Shaping a nanobody interface against a response regulator

Target, a DNA-binding response regulator from Pseudomonadota, possibly a single domain: MKKIRLWIADDHAVVRNGLCKIANATPDLRVIGESQDGTETLKAIQRKDIDVLLLDLSMPAGGIDLIPLLLNERPGLRILVLSMHTEPQIAARTIKVGASGYITKDAEVVLLISAVREVAGGGHFLEPRLADALLFEHVGSNKPLLSSLTSREREILERFASAESLTSIAASLGCSAKTVSVHKSRLMRKLNIKSNAELFQYAMRHGLGRT

Starting nanobody: QVQLVESGGGSVQAGGSLRLSCAASGNIGSFYMAGWFRQAPGKEREGVAALVLKTGTTYYADSVKGRFTVSLDNAKNTVYLQMNSLKPEDTALYYCAAVEDSSDLYLEIFGGKWYWGQGTQVTVSA

A model of the two together, with the target as the first chain:
Amino acid sequence: MKKIRLWIADDHAVVRNGLCKIANATPDLRVIGESQDGTETLKAIQRKDIDVLLLDLSMPAGGIDLIPLLLNERPGLRILVLSMHTEPQIAARTIKVGASGYITKDAEVVLLISAVREVAGGGHFLEPRLADALLFEHVGSNKPLLSSLTSREREILERFASAESLTSIAASLGCSAKTVSVHKSRLMRKLNIKSNAELFQYAMRHGLGRT
Amino acid sequence: QVQLVESGGGSVQAGGSLRLSCAASGNIGSFYMAGWFRQAPGKEREGVAALVLKTGTTYYADSVKGRFTVSLDNAKNTVYLQMNSLKPEDTALYYCAAVEDSSDLYLEIFGGKWYWGQGTQVTVSA
């Protein structure tokens, strides 16, 4: 079983210890390291094979502004923010700057594990009570969100637009055809696209296929 | 295709009441959230009141709390907005809207498919 490699960036030892215990009790999770400030975190993402970064917003040299810096250094990094802040607006701002998910520190362990798995799989996560508030405050939009695609989803879309089969894409990416199919389903939902023909037309209009 | 049809709009004097209805062509209970949004001339569309269909949890804009009530009638497949103590500032085009039930709420916020009614006008005179 391939384990999800977690990095914990938080300056509170009790939180880090608790997260390590949760991960050690969870068969598909593995903590590969910890950091206590933004400087250590920046070094870690450059040198370690991190699948998901669990990021506290309140540590030294941290905060929401650290997220763009991390993504500038590693654009495909998956960041799950773990925060004491319950305000929906903070969660929304955090996601807007590139976080893959946001969950509060008082969330149930089952929810945290689910969030880690979703983010590791290339998806996004928002704690349901925050999501409800944002759904109400956000006046729905039908605009496709190409910028919401992960690096993996973008690559699959580009290869699909170049007329590669799912099997060929899977071979190129070193994963199963089922895994490619799951990512493709997720990117189609993000773009509000329901058929292969519609997806191909979308990709062509946005210049994503090879000419 | 799901269609949402609003009714119950009209003109009323300040202090009056109106009840808006939103009838759905499909099973409204299959959505995650349904509710009411409004847009006054020259303003952005804003949420007024909404209901999470599976839990019954309700949300209200601060400007309408205590005056407006959102409710669901499952038997009639209809969402209602009871508007009491109406003020001229409540004058707007009111829309019924619903968002699909999905296992990934993040996607519903940023790219989910919302179903919108055509709107019903509410005008409150001083």
């Amino acid at each position: 079983m391939k384990k999800i490699r977690l990095w914990i960036a938080d300056d509170h030892a009790v939180v880090r210890n608790g997260l390590c215990k949760i991960a050690n009790a969870t068969p598909d999770l593995r903590v590969i390291g910890e950091s206590q400030d933004g400087t250590e975190t920046l070094k870690a993402i450059q040198r370690k094979d991190i699948d998901v970064l669990l990021l506290d917003l309140s540590m030294p040299a941290g905060g929401i502004d650290l997220i763009p810096l991390l993504l500038n250094e590693r654009p495909g990094l998956r960041i799950l923010v773990l925060s004491m802040h319950t305000e929906p607006q903070i969660a929304a701002r955090t996601i807007k700057v590139g976080a893959s998910g946001y969950i509060t520190k008082d969330a149930e362990v089952v929810l945290l594990i689910s969030a880690v798995r979703e983010v590791a799989g290339g998806g996004h996560f928002l704690e349901p009570r925050l999501a409800d508030a944002l759904l109400f405050e956000h006046v729905g939009s039908n605009k496709p969100l190409l910028s919401s695609l992960t690096s993996r989803e973008r690559e699959i879309l580009e290869r699909f637009a170049s007329a590669e089969s799912l099997t060929s894409i899977a071979a190129s990416l070193g994963c199963s055809a089922k895994t490619v199919s799951v990512h493709k389903s997720r990117l189609m939902r993000k773009l509000n696209i329901k058929s292969n023909a519609e997806l191909f037309q979308y990709a062509m209009r946005h210049g994503l296929g090879r000419t | 295709q799901v269609q949402l049809v609003e009714s119950g709009g009209g003109s009323v004097q300040a202090g009056g009441s109106l009840r808006l209805s939103c009838a759905a062509s499909g099973n409204i209970g299959s959505f995650y959230m349904a509710g009411w949004f409004r847009q006054a001339p020259g303003k952005e569309r804003e949420g007024v009141a909404a209901l999470v269909l599976k839990t019954g949890t309700t949300y209200y804009a601060d400007s309408v709390k205590g005056r407006f009530t959102v409710s669901l009638d499952n038997a009639k497949n209809t969402v209602y907005l009871q508007m009491n103590s109406l003020k001229p500032e409540d004058t707007a085009l009111y829309y019924c809207a619903a968002v699909e039930d999905s296992s990934d709420l993040y996607l519903e916020i940023f790219g989910g498919k919302w179903y919108w009614g055509q709107g019903t006008q509410v005008t409150v005179s001083a």

The site centred on the target's helical residues A131 to V139, with I95 and the loop at H124 alongside. Binder residues Y32 and M33 of CDR1 and Y59 of CDR2 gathered around target D132, framework residues F37 and W116 covered target V139, and CDR3 reached target I95, H124 and A131. Numbering runs sequentially along each chain, not by an antibody scheme. All structures and binding outcomes here were computed, not measured. Each trial changed the best binder so far, called the reference.

Trial 1 substituted M to V at position 33, where methionine lay against target D132 and L135. The variant ranked worse and could not be placed reliably. Short, branched valine may have lacked the necessary reach.

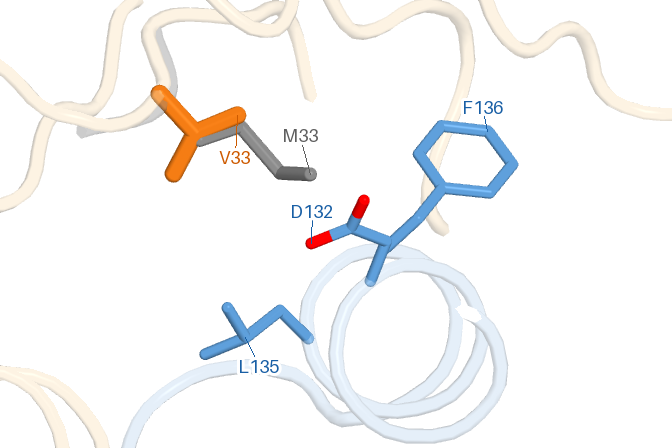
M to V at position 33, overlaid on the reference pose, with the old side chain gray, the new orange, and target D132, L135 and F136 blue. These views use one predicted model apiece and draw its polar contacts as dashes; the description keeps to bonds found in a majority of the models.

Trial 2 changed Y to M at position 106, a CDR3 residue touching target I95 and H124. The ranking hardly moved, and the reference stayed. In a shifted pose, methionine kept both partners and added L126, suggesting that a flexible hydrophobic chain could stand in for the ring.

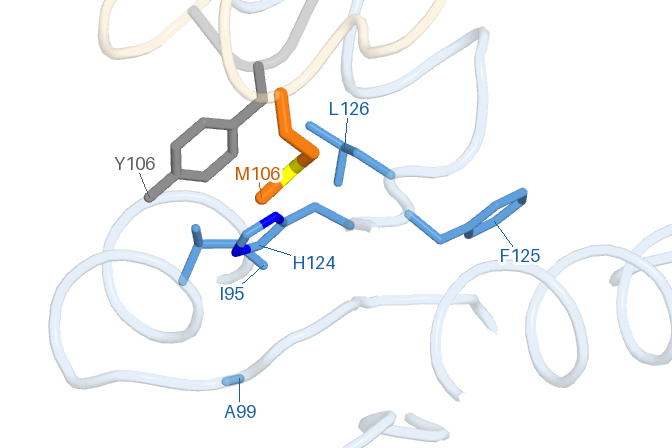
Y to M at position 106, with target I95, H124 and L126.

Trial 3 combined L to R at position 107 with K to R at position 113. The leucine had no lasting partner, while the lysine sat near the similarly charged target K194. There was no clear predicted gain or loss. The pose moved and neither arginine engaged the target consistently, so any repulsion relieved was probably minor.

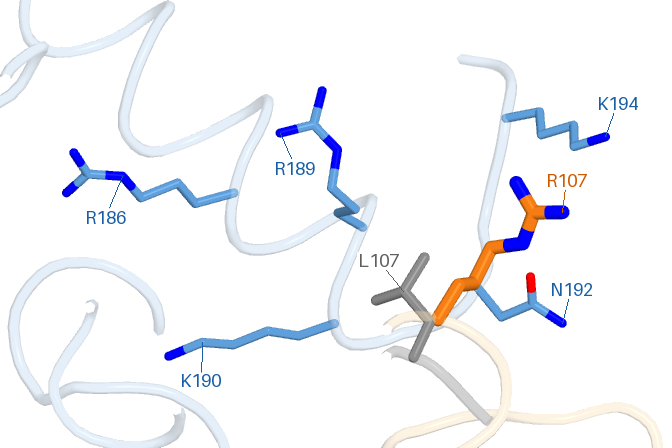
L to R at position 107, with target R186, R189, K190 and K194.

Trial 4 paired Y to V at position 106 with G to K at position 111. Only the tyrosine had persistent contacts, with target I95 and H124. This design ranked about level with the reference and was not kept. As the binder shifted, valine met target H124, F125 and L126, perhaps compensating for I95, while lysine found no regular partner.

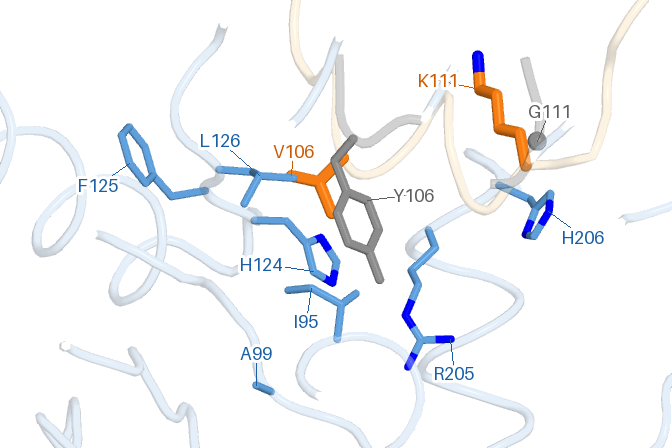
Y to V at position 106 and G to K at 111, with target I95, H124 to L126 and R205.

Trial 5 made the substitution Y to Q at position 32, where tyrosine hydrogen-bonded to target D132 and rested against both it and L135. A predicted loss followed, with no dependable pose. Glutamine can also donate hydrogen bonds, so the ring's shape and packing likely mattered.

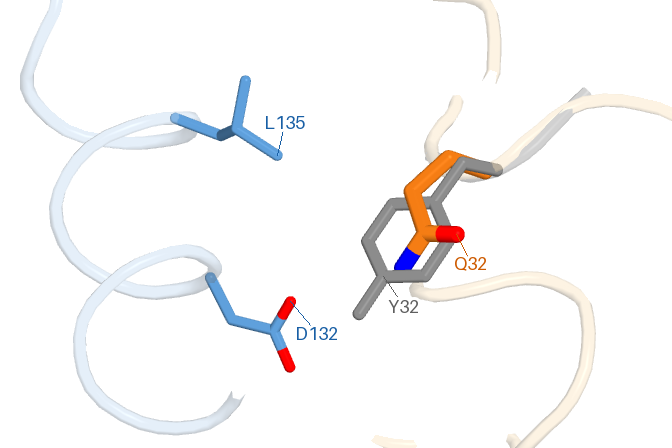
Y to Q at position 32, overlaid on the reference pose beside target D132 and L135.

Trial 6 changed L to Y at position 105, which touched target A131. The design ranked lower, and its placement was uncertain. A large, rigid ring may have fitted poorly so close to the helix.

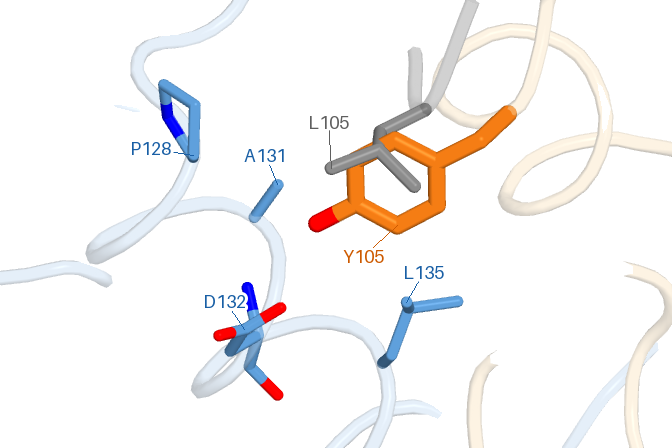
L to Y at position 105, overlaid on the reference pose beside target P128 and A131.

Trial 7 joined E to R at position 108 with I to V at position 109. The glutamate grazed target L135; the isoleucine contacted A131, L134 and L135 and made a backbone hydrogen bond to H138. The pair ranked better and became the reference. In the altered pose, arginine lay against target L135, while valine kept A131, L134 and the hydrogen bond. Removing a negative charge near target D132 may have helped, though neither substitution was tested alone.

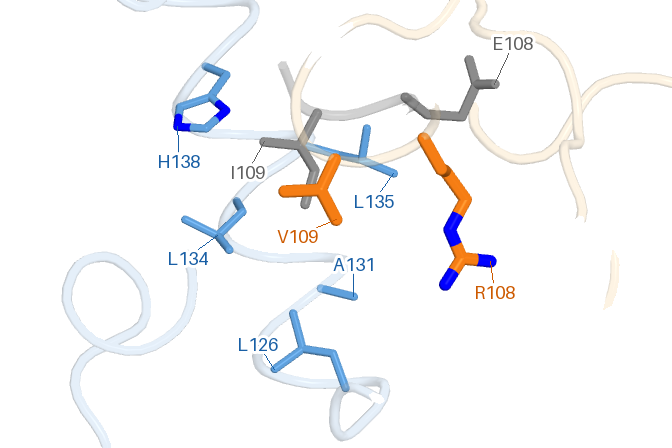
E to R at position 108 and I to V at 109, with the old binder overlaid on the new pose beside target A131, L134, L135 and H138.

Trial 8 substituted Y to P at position 106, whose ring now leaned on target I95. It ranked worse, and no reliable pose emerged. Since methionine and valine had been tolerated earlier, proline's constraint on the backbone was a plausible cause.

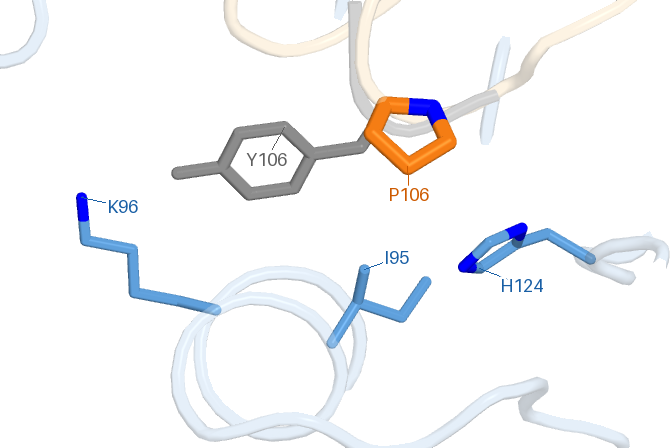
Y to P at position 106, overlaid on the reference pose beside target I95, K96 and H124.

Trial 9 changed V to A at position 109, where valine contacted target A131 and L134 and had a backbone hydrogen bond to H138. The result was a predicted loss. The binder moved and alanine retained only A131, suggesting that a methyl group was too small for this hydrophobic patch.

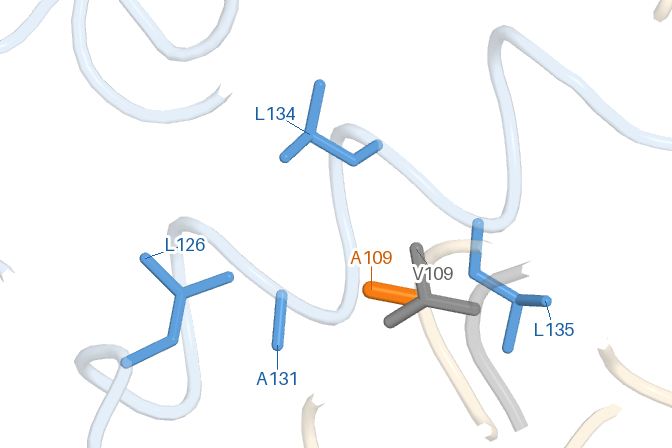
V to A at position 109, with the old binder overlaid on the new pose beside target A131, L134 and L135.

Trial 10 combined L to P at position 105 with F to Y at position 110. The leucine then lay along target H124, F125 and L126, and the phenylalanine against A92 and I95. The variant ranked higher, and both substitutions were carried forward. Proline met target P128, tyrosine touched I95 and H138, and binder V109 picked up target L135. Proline may have steadied the loop while tyrosine suited a partly polar edge, but their contributions could not be separated.

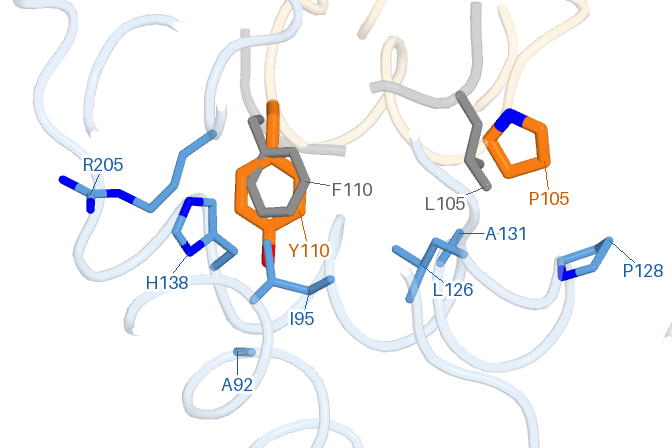
L to P at position 105 and F to Y at 110, with the old binder overlaid on the new pose beside target I95, P128 and H138.

Trial 11 changed Y to F at both positions 106 and 110. The former touched target I95, H124, L126 and R205, the latter I95 and H138. Without the two hydroxyls, the design ranked lower. The rings kept their other partners but lost R205 and H138 as the pose shifted, and a salt bridge from binder R108 to target D132 disappeared. At least one hydroxyl probably helped position the loop.

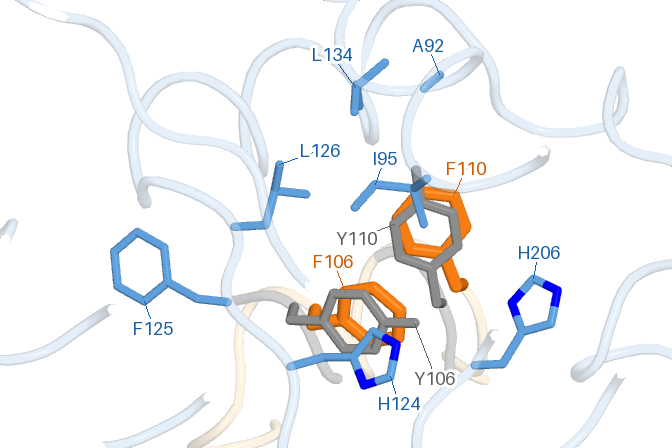
Y to F at positions 106 and 110, with target I95, H124 and L126.

Trial 12 paired P to V at position 105 with Y to R at position 110, replacing the partner of target P128 and that of I95 and H138. The predicted loss was large. In a changed pose, valine only brushed target L126 and A131, arginine held no lasting contact, and binder R108 lost its salt bridge. Lost loop rigidity, lost ring packing or both could have been responsible.

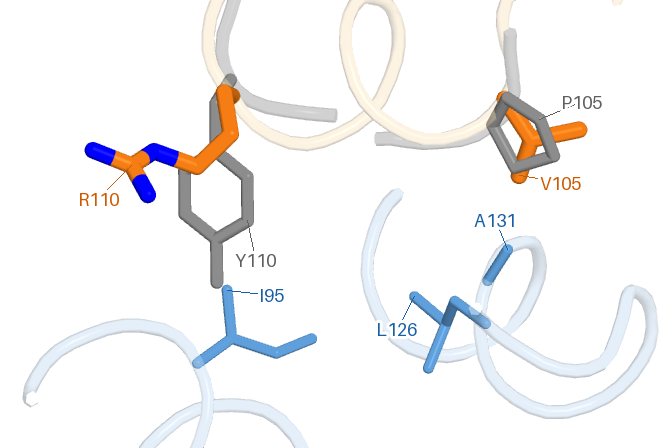
P to V at position 105 and Y to R at 110, with the old binder overlaid on the new pose beside target I95, L126 and A131.

Trial 13 substituted D to N at position 104, where aspartate sat near the likewise negative target E118. This brought a predicted gain and a new reference. Asparagine hydrogen-bonded to the backbone of target H124, although the R108 salt bridge and the contact of binder V109 with target L126 were lost. A neutral amide of similar size apparently exchanged repulsion for a hydrogen bond.

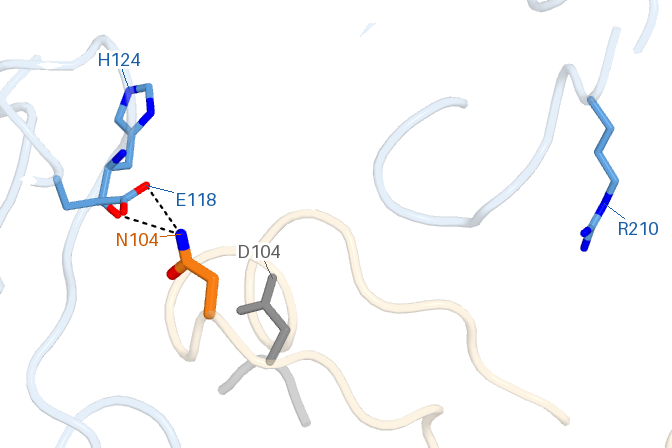
D to N at position 104, with target E118, H124 and R210.

Trial 14 combined Y to M at position 32 with Y to I at position 59. Y32 hydrogen-bonded to target D132 and touched L135, while Y59 covered D132, A133 and F136. The variant ranked far worse and had no trustworthy pose. Aromatic packing around D132 seemed important, though the share owed to position 59 remained unknown.

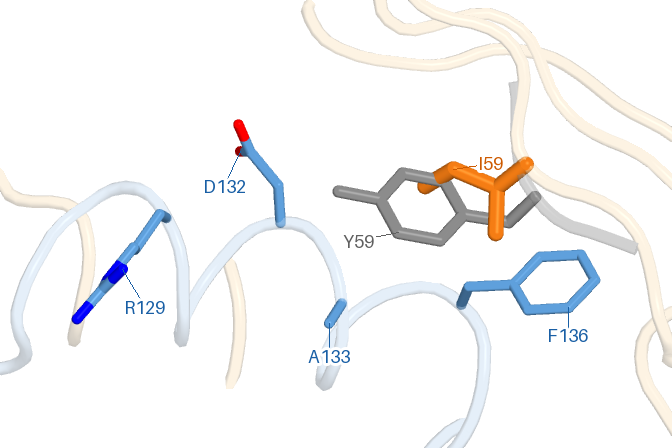
Y to I at position 59, with target R129, D132, A133 and F136.

Trial 15 joined Y to G at position 106 with R to F at position 108. The tyrosine spanned target I95 and H124 to L126, while the arginine skimmed D132 and L135. A large predicted loss resulted, leaving the pose unresolved. Glycine likely removed packing and loosened the loop, but phenylalanine may also have contributed.

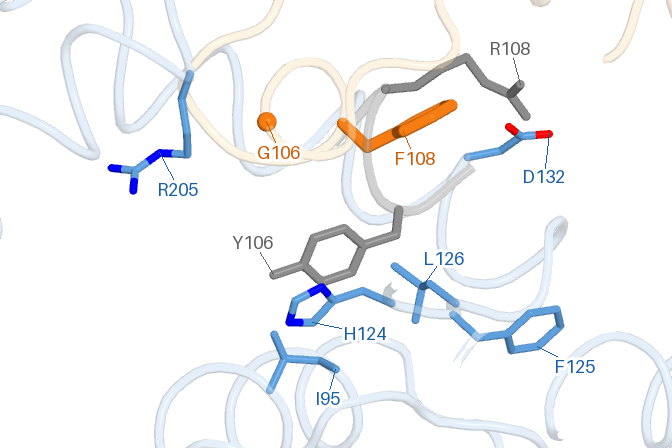
Y to G at position 106 and R to F at 108, overlaid on the reference pose beside target I95, H124 to L126 and D132.

Trial 16 changed G to S at position 29, which had no regular target partner, and G to N at position 111, which grazed target R205. The ranking was essentially unchanged, so the reference stood. Binder Y106 lost target L126, and neither new side chain made a persistent contact, suggesting that both positions were peripheral.

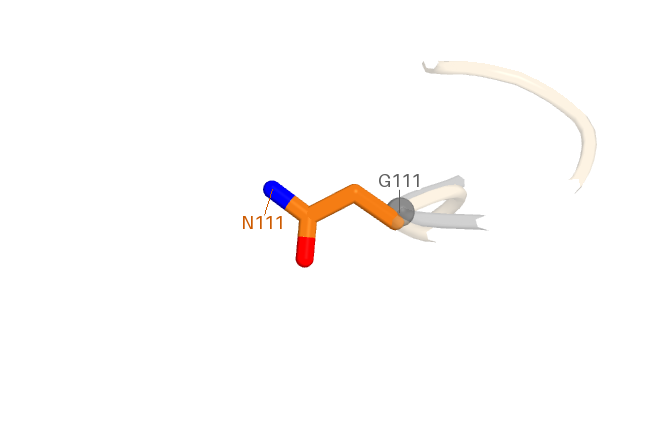
G to N at position 111, with the old binder overlaid on the new pose and no target residue near enough to draw.

Trial 17 substituted V to L at position 99, at the base of CDR3 against target L135. It ranked far lower. Leucine still touched L135, but binder M33, Y106 and W114 lost target F136, L126 and L135, respectively. The extra bulk may have disturbed neighbouring side chains.

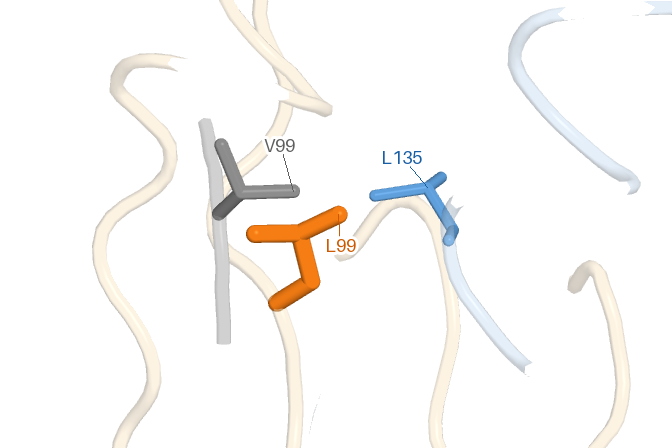
V to L at position 99, with target L135.

Trial 18 changed Y to L at position 110, then resting against target I95 and R205. The design ranked far worse. Leucine scarcely reached I95, and the pose shifted. Despite new contacts elsewhere in CDR3, binder M33 lost target F136 and binder V99 lost target L135. Tyrosine's length and flat ring probably helped seat the whole binder.

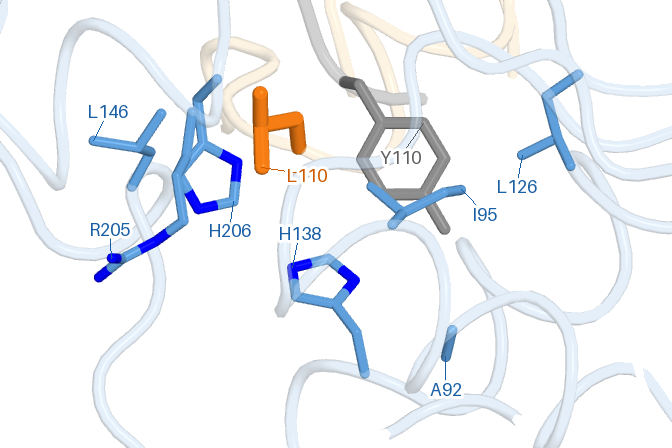
Y to L at position 110, with target I95, H138 and R205.

The best design came from trial 13 and ranked far better than the start, with a confidently predicted interface. It carried five substitutions, all in CDR3, giving N104, P105, R108, V109 and Y110.

Final nanobody: QVQLVESGGGSVQAGGSLRLSCAASGNIGSFYMAGWFRQAPGKEREGVAALVLKTGTTYYADSVKGRFTVSLDNAKNTVYLQMNSLKPEDTALYYCAAVEDSSNPYLRVYGGKWYWGQGTQVTVSA

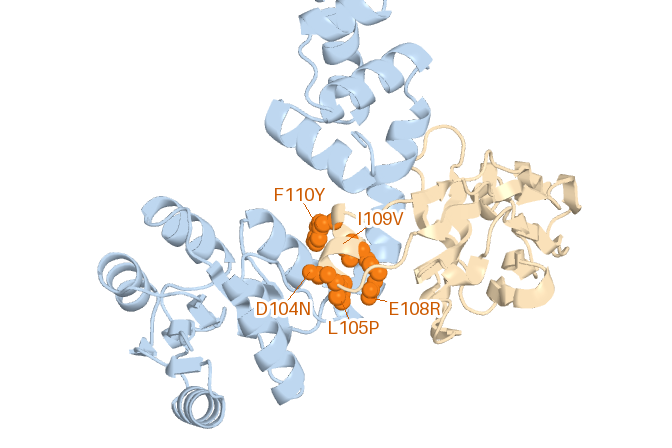
The final complex, with the target pale blue, the binder pale orange and side chains that differ from the start as orange spheres.

Against this target, the predictions favored close packing around helical D132, L135 and F136: tyrosine at binder position 32, methionine at 33 and compact valine at 99, with Y59 alongside. Binder F37, W114 and W116 covered target V139 but were never varied. In CDR3, they favored a neutral hydrogen-bonding amide at 104, a hydrophobic side chain at 106 against the target's H124 loop, a branched one at 109, and tyrosine at 110 against target I95. P105 and R108 were favored only as members of pairs.

The predictions argued against a negative charge at 104, a bulky ring at 105, proline and probably glycine at 106, extra bulk at 99, valine at 33, alanine at 109, and removing the ring at 32 or 110.